Mutating a nanobody against an MPN domain protein

The surface this nanobody covers on the MPN domain-containing protein of Sphingobium phenoxybenzoativorans is a largely hydrophobic patch of strands and adjoining loops, with an arginine and other polar residues alongside. All structures and binding effects described here are computed, and none has been measured.

Target sequence: MRSDEALPTLAPAATDNEQALVIFIDEACSPVHLLPLRGHPGHVALPMRTIVEEALVRQCRFLLLYHGHGAGDPSPSPDDILTTRLLCRLLKPLHIRLADHVIYAGKRRFSFRQSGLL

Starting nanobody: QVQLVESGGGLVQAGGSLRLSCAASGRFFSVYTVGWFRQAPGKEREFVAAIDMYDGTTYYADSVKGRFTISRDNAKNTVYLQMNSLKPEDTAVYYCAADIGVYDPDSAEEYRYWGQGTQVTVSS

Here is the predicted structure of the unmutated complex.
Amino acid sequence: MRSDEALPTLAPAATDNEQALVIFIDEACSPVHLLPLRGHPGHVALPMRTIVEEALVRQCRFLLLYHGHGAGDPSPSPDDILTTRLLCRLLKPLHIRLADHVIYAGKRRFSFRQSGLL
Amino acid sequence: QVQLVESGGGLVQAGGSLRLSCAASGRFFSVYTVGWFRQAPGKEREFVAAIDMYDGTTYYADSVKGRFTISRDNAKNTVYLQMNSLKPEDTAVYYCAADIGVYDPDSAEEYRYWGQGTQVTVSS
């Protein structure tokens, strides 16, 4: 599996398996809270207010974002890239880091951090 | 943090079966990836199988495909490795390992938490 920066060329097809998980991580790099998100076909919209509120309440230092593309290509969509950038901008003044955004499609995975998009 | 305890190892005749268990302590273990690795004396540690506890995705080394099955029970924070059609070359100490954020499940360096291991010996 290659971690390429190429964007998906397909129009967002409806996928029944678009789901996301935000993992809230403490200073010791242990998970302390989970926010499962049920996506809609074509993309996953992140509840930014909820994510920030939960991160502050739990005094987290890091977040990890898992995001499923079903059986398709794990490459990020343009919306995935823009949403990830927005989340990072919201977290930065709070001194919270997005450790990675990992997109999976079956056994294939794409890491934003390894690909240089973080 | 996370502690892992393997059990179920032992001595078995070739062609036989064993089931290994990896019991975990820790909060939110359902978001971990759990891998099984093995090491025979004088050999390098070898990937056997892994499971994503959240979505159930499984991974197997070619040498064990069709003979070994990895499964999970999230209610018990436990992973099982069912080993069938055992061969003498399966003789090793078997370790479970776990971490969050695992990108390559077959890479031992991606796992921070390791059990102490359980011996499996397959007689010819």
């Amino acid at each position: 599996m290659r971690s390429d920066e190429a964007l998906p060329t397909l129009a967002p097809a409806a996928t029944d398996n678009e789901q996301a998980l935000v993992i809230f991580i403490d200073e010791a790099c242990s998970p302390v809270h989970l926010l499962p998100l049920r996506g809609h076909p074509g993309h996953v919209a992140l509840p930014m207010r909820t994510i920030v509120e939960e991160a502050l309440v739990r005094q987290c230092r890091f977040l990890l974002l898992y995001h499923g593309h079903g059986a398709g290509d794990p490459s990020p969509s343009p919306d995935d890239i823009l949403t990830t950038r927005l989340l990072c901008r919201l977290l930065k003044p709070l001194h919270i880091r997005l450790a990675d955004h990992v997109i999976y499609a079956g056994k294939r995975r794409f890491s934003f951090r390894q690909s240089g998009l973080l | 943090q996370v502690q892992l305890v393997e059990s179920g190892g032992g001595l078995v005749q070739a062609g036989g079966s064993l089931r290994l268990s990896c019991a975990a302590s820790g909060r939110f273990f359902s978001v971990y990836t759990v891998g099984w690795f093995r090491q025979a004396p004088g050999k390098e540690r070898e990937f056997v199988a892994a499971i994503d506890m959240y979505d159930g995705t499984t991974y197997y080394a070619d040498s064990v495909k069709g003979r070994f099955t990895i499964s999970r029970d999230n209610a018990k924070n436990t992973v099982y490795l069912q080993m069938n059609s055992l061969k003498p070359e399966d003789t090793a100490v078997y370790y479970c390992a776990a971490d969050i954020g695992v990108y390559d499940p077959d890479s031992a360096e991606e796992y921070r938490y390791w059990g102490q291991g359980t011996q499996v010996t397959v007689s010819s």

Residues are numbered sequentially along each chain, not by an antibody scheme. The binder's CDR1 loop and part of CDR3 gather around target Pro31, while CDR2 reaches target Leu21 and Arg109. Each mutant is made from the working design, the best so far, and compared with it.

We begin with F28D in CDR1, where the binder's Phe28 lies along target Pro31, Val32, His33 and Leu34. The mutation is predicted to destabilize the complex. The mutant cannot be placed reliably, but a short, charged side chain is probably a poor substitute for a ring on this mostly nonpolar stretch.

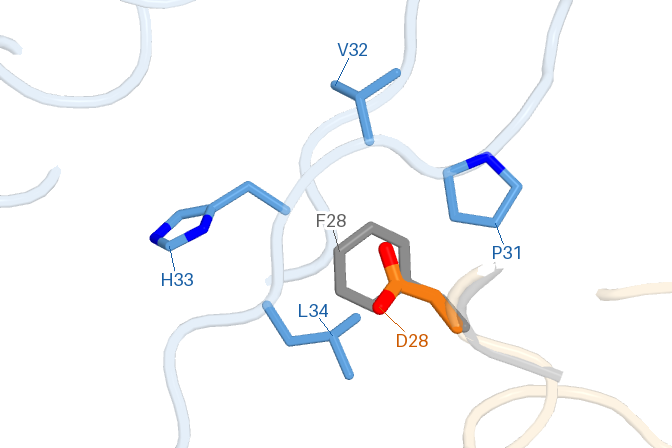
F28D overlaid on the earlier pose, with the old side chain gray, the new one orange and target Pro31 to Leu34 blue. The close-ups each come from a single predicted structure, whose polar contacts are dashed; a bond that most other predictions lack is treated as absent in the text.

Y103A removes a CDR3 ring that rests against target Ser111 and Gln114. Predicted stability is about the same, and the tyrosine stays. Alanine still touches Gln114 and hydrogen-bonds to it through the backbone, suggesting that the ring adds little.

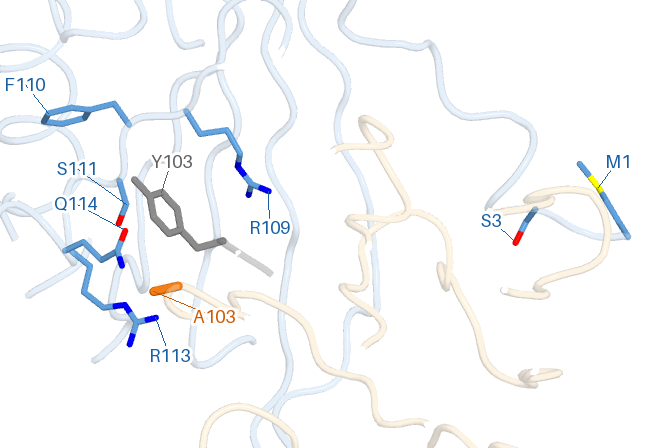
Y103A near target Ser111 and Gln114.

I100V shortens a CDR3 side chain that contacts target Ile25 and Pro31. This is predicted to destabilize the complex. No dependable binding geometry emerges, though isoleucine's extra carbon may be needed to reach both partners.

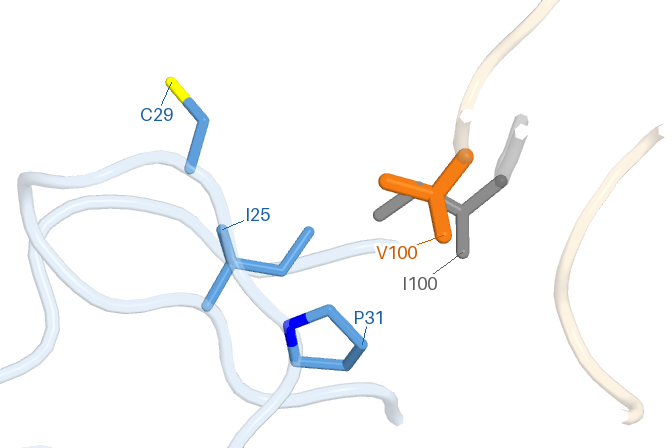
I100V with target Ile25, Cys29 and Pro31.

V102L enlarges the binder's Val102, whose backbone hydrogen-bonds to target Arg109. The modelled complex is destabilized. The mutant's placement is uncertain, and a backbone contact does not explain why the side chain should matter.

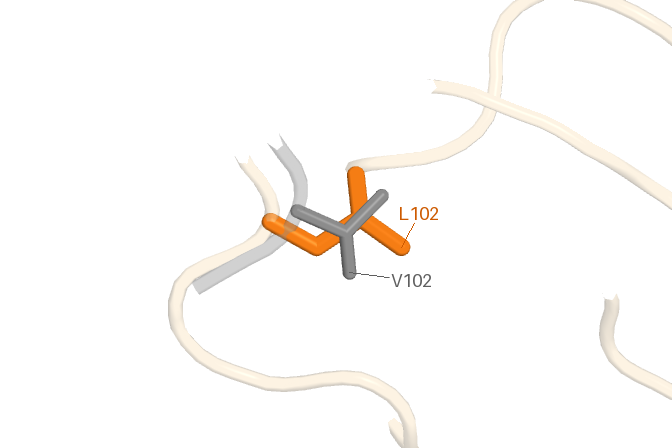
V102L overlaid on the earlier pose, with no target residue close enough to draw.

F28W puts a larger ring where the binder's Phe28 meets target Pro31 through Leu34. It is predicted to destabilize the complex. There are no trustworthy new contacts to inspect, but being aromatic is apparently not enough, and the indole may be too bulky.

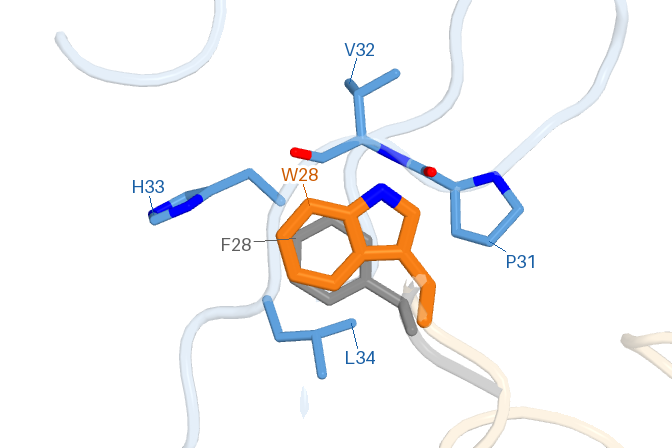
F28W overlaid on the earlier pose beside target Pro31 to Leu34.

F28I swaps that same ring, on the same target stretch, for a branched aliphatic group. The prediction is again destabilizing, so the starting sequence remains the working design. The binding mode is unresolved, but together these substitutions suggest that the site favors phenylalanine's particular size and flat shape.

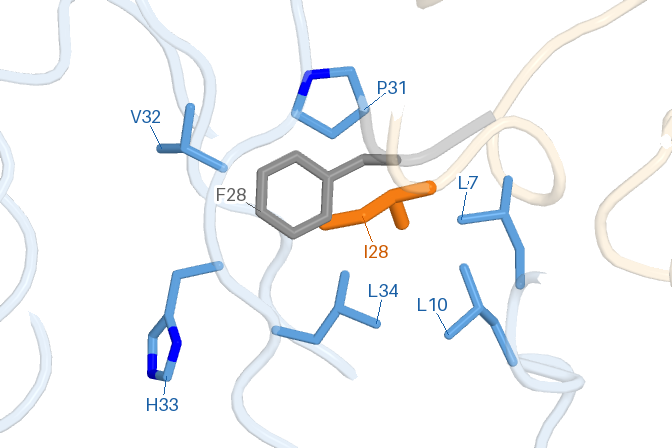
F28I with target Leu7, Leu10 and Pro31 to Leu34.

V31I adds a carbon to a CDR1 residue nestled against target Ile23, Pro31 and Leu34. It is predicted to stabilize the complex and enters the working design. Isoleucine keeps the same partners, while binder Tyr54 gains a contact with target Leu10 and a hydrogen bond to the backbone of target Pro8. The benefit could come from fuller packing or from this adjustment in CDR2.

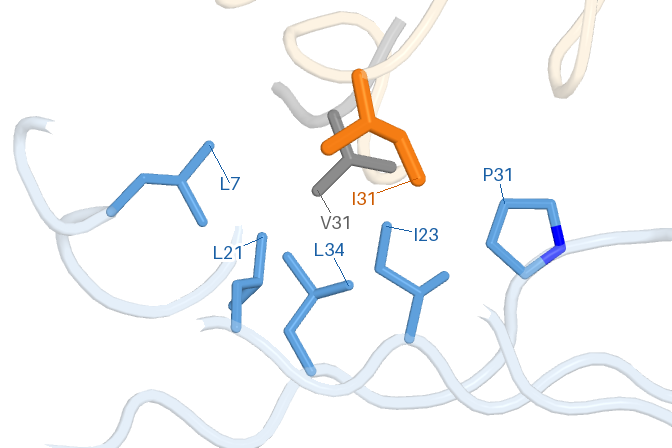
V31I among target Ile23, Pro31 and Leu34.

Y103L replaces the tyrosine lying against target Ser111 and Gln114. The computed effect is stabilizing, and the mutation is carried forward. Leucine retains both contacts and also reaches the target's Val102, while binder Asp55 gains a salt bridge to target Arg109. A medium-sized nonpolar group may fit here better than a ring while covering more than alanine can.

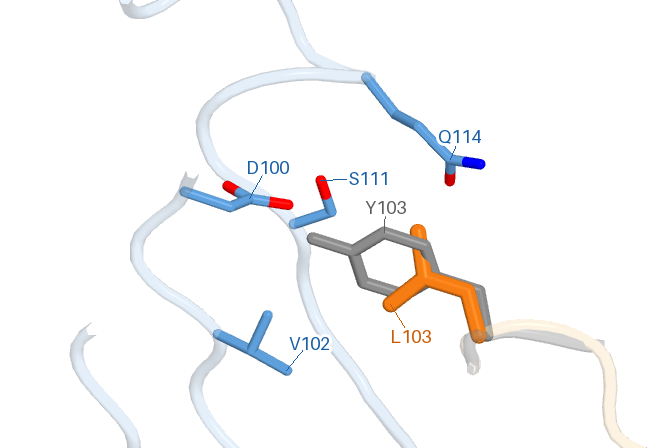
Y103L near target Val102, Ser111 and Gln114, with the old binder overlaid on the new pose.

D52Y exchanges a CDR2 aspartate that forms a salt bridge with target Arg109. Predicted stability is essentially unchanged, so the aspartate is retained. The tyrosine lies against Arg109 instead, and binder Tyr59 picks up target Lys107, although binder Tyr54 leaves target Tyr66. The new packing seems roughly to offset the losses.

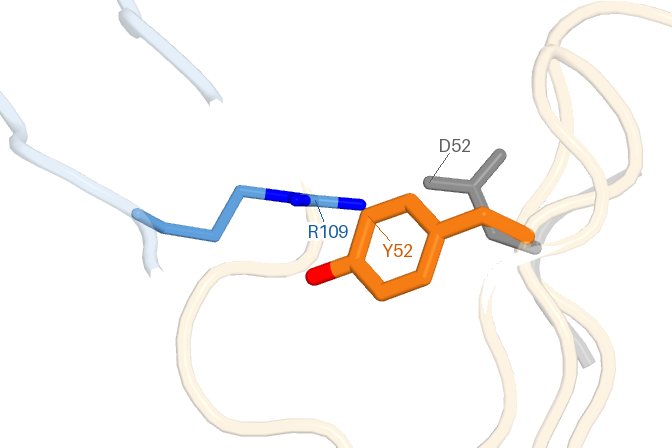
D52Y beside target Arg109.

M53F alters the neighboring methionine, which has no consistent contact with the target. It is predicted to stabilize the complex and joins the working design. The new ring meets target Tyr66, so aromatic packing at a previously idle position is a plausible cause. Other contacts shift too: binder Arg27 pairs with target Glu5 but nears the like-charged target Arg2, and binder Asp55 loses its salt bridge.

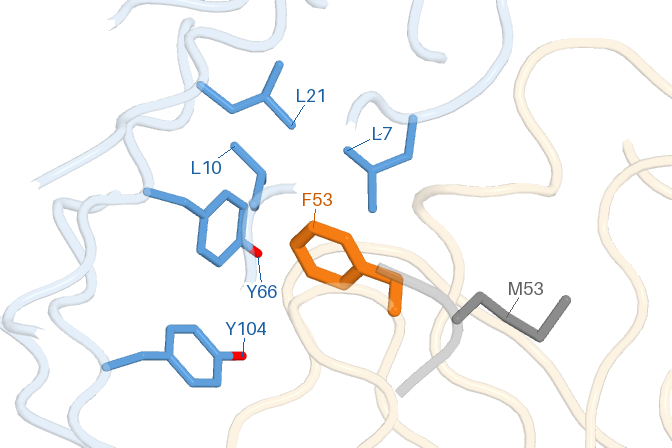
M53F with target Leu21, Tyr66 and Tyr104.

The next mutant combines I100V and D106N. Binder Ile100 touches target Ile25 and Pro31, whereas binder Asp106 has no lasting partner on the target. The pair is predicted to destabilize the complex greatly and is dropped. Val100 trades both contacts for target Leu64, and Asn106 remains unengaged. Since I100V was unfavorable alone, it probably contributes, but an effect of removing the charge cannot be excluded.

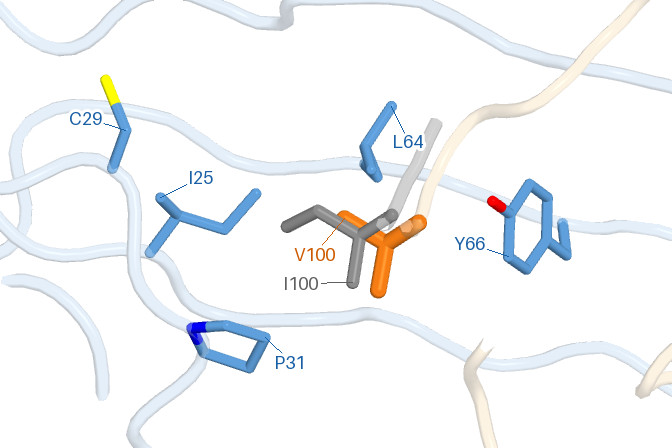
I100V with target Ile25, Pro31 and Leu64.

S30R and I100L also come together. Binder Ser30 touches target Leu7 and hydrogen-bonds to the target backbone at Glu5 and Leu7, while Ile100 spans target Ile25 and Pro31. The modelled complex is destabilized, and neither mutation is kept. Arg30 still touches Leu7 but bonds to the backbone of target Asp4 instead, Leu100 loses Ile25, and binder Arg27 loses its salt bridge. Either mutation could be responsible.

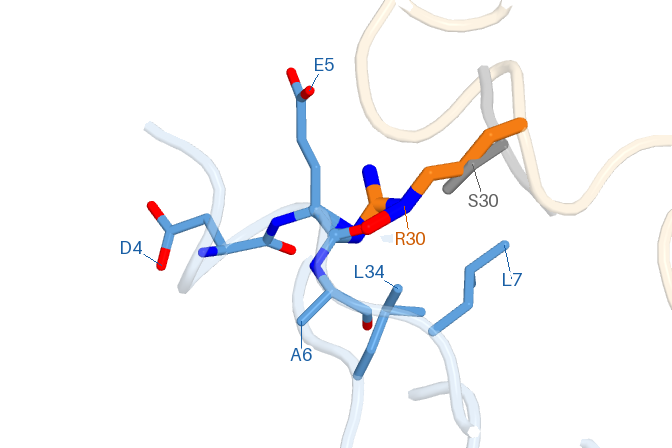
S30R beside target Asp4, Glu5 and Leu7.

I31V with Y54F restores the original valine and removes a hydroxyl from CDR2. Binder Ile31 contacts target Leu7, Ile23, Pro31 and Leu34; binder Tyr54 lies against target Leu10 and Tyr104 and hydrogen-bonds to the target backbone at Leu10 and Gly68. The combination is predicted to stabilize the complex and becomes the working design. Val31 gives up only Leu7. Phe54 loses the hydrogen bonds but adds target Tyr66 and His67, and binder Phe53 now reaches target Leu21 and Ile23. The two rings may settle more snugly without the hydroxyl, although neither mutation can be credited separately.

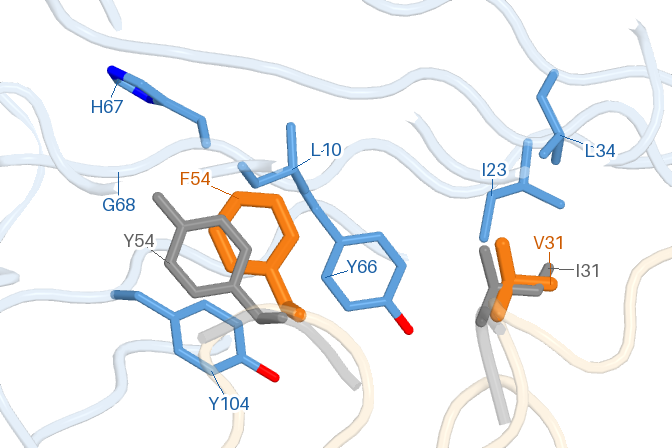
Y54F and I31V with target Leu10, Ile23, Leu34, Tyr66 and Tyr104.

L103S puts a small polar group in place of the leucine, which at this stage touches target Ser111 and Gln114. It is predicted to destabilize the complex, so leucine stays. Serine hydrogen-bonds to target Arg113 and, through its backbone, to target Arg109, but loses Ser111, and binder Arg27 loses its salt bridge. The new bonds may not repay the cost of shedding water and giving up nonpolar contact.

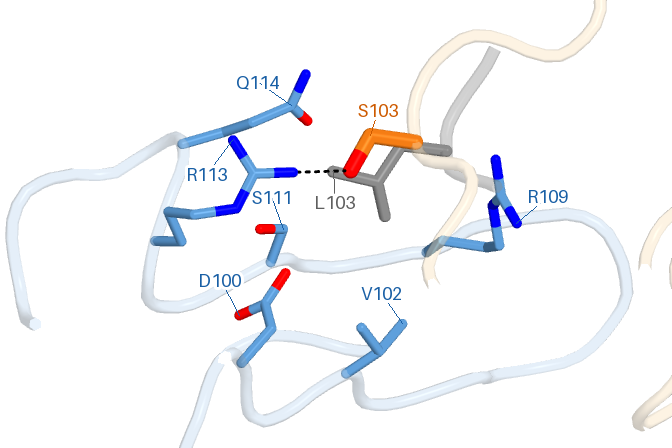
L103S near target Arg109, Ser111, Arg113 and Gln114.

F28A strips away the ring that now covers target Glu5 as well as Pro31 through Leu34. The predicted destabilization is large, and the mutant is set aside. Alanine keeps only Pro31 and adds a backbone hydrogen bond to target Asp4, while binder Arg27 and Ser30 lose polar links to the target. The ring probably both anchors CDR1 and positions its neighbors.

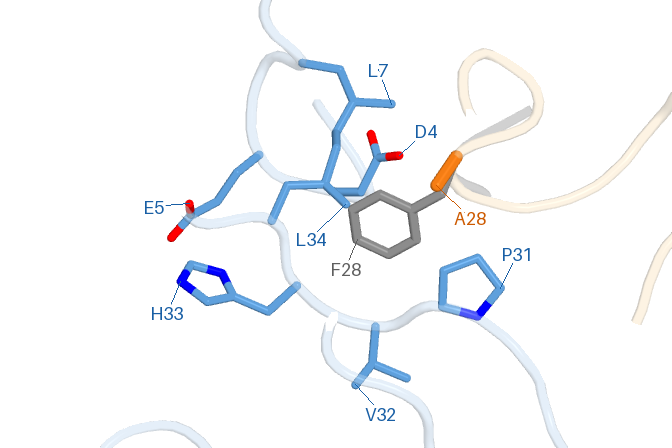
F28A with target Asp4, Glu5 and Pro31 to Leu34.

Y32K replaces a CDR1 tyrosine that leans on target Pro31. It is predicted to destabilize the complex severely and is not adopted. The mutant has no reliable docked position, but aromatic rings pack well against proline, and a flexible, charged lysine presumably cannot do that job.

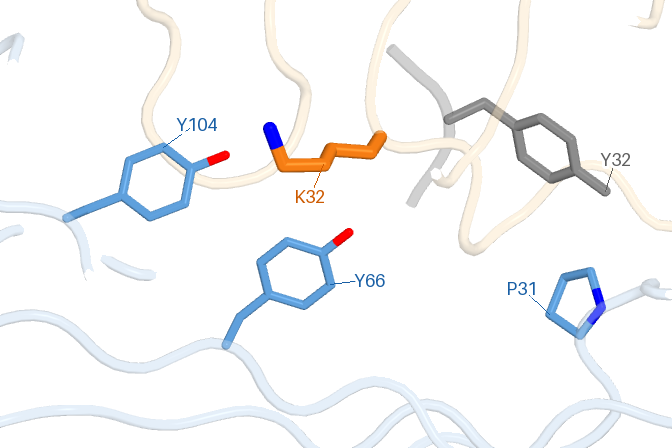
Y32K overlaid on the earlier pose with target Pro31, Tyr66 and Tyr104.

The best design overall carries M53F, Y54F and Y103L, with position 31 back at valine. Its interface is modelled with confidence, and the complex is predicted to be far more stable than the starting one.

Final nanobody: QVQLVESGGGLVQAGGSLRLSCAASGRFFSVYTVGWFRQAPGKEREFVAAIDFFDGTTYYADSVKGRFTISRDNAKNTVYLQMNSLKPEDTAVYYCAADIGVLDPDSAEEYRYWGQGTQVTVSS

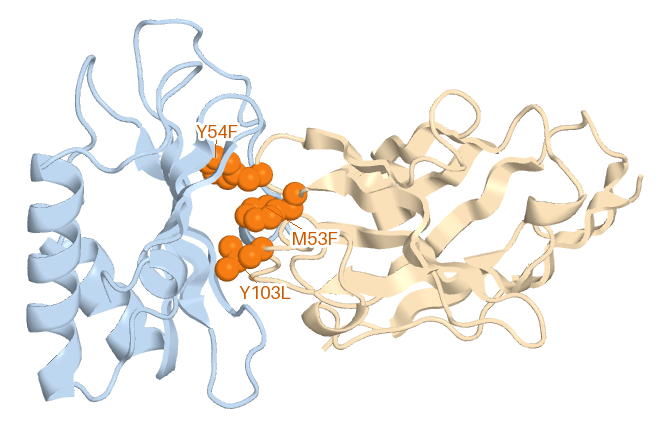
The final complex, with the target pale blue, the binder pale orange and side chains that differ from the start as orange spheres.

The predictions favor a binder that surrounds target Pro31 and its hydrophobic neighbors with closely fitting side chains: phenylalanine at 28, tyrosine at 32, isoleucine at 100, and valine or isoleucine at 31. In CDR2 they favor phenylalanines at 53 and 54, covering the target surface around Leu21, Tyr66 and Tyr104, and at 103 they favor leucine.

Polar contacts frame this core in the final model. Binder Asp52, Asp55, Thr57 and Tyr59 engage target Arg109, though tyrosine at 52 does about as well where it is tried. Binder Arg27 pairs with target Glu5, and binder Ser30 and Arg112 bond to the target backbone. The changes to avoid are replacing the binder's Phe28, putting lysine at 32, shortening Ile100, enlarging Val102 to leucine, combining S30R with I100L, and trading the nonpolar contact at 103 for serine's hydrogen bonds.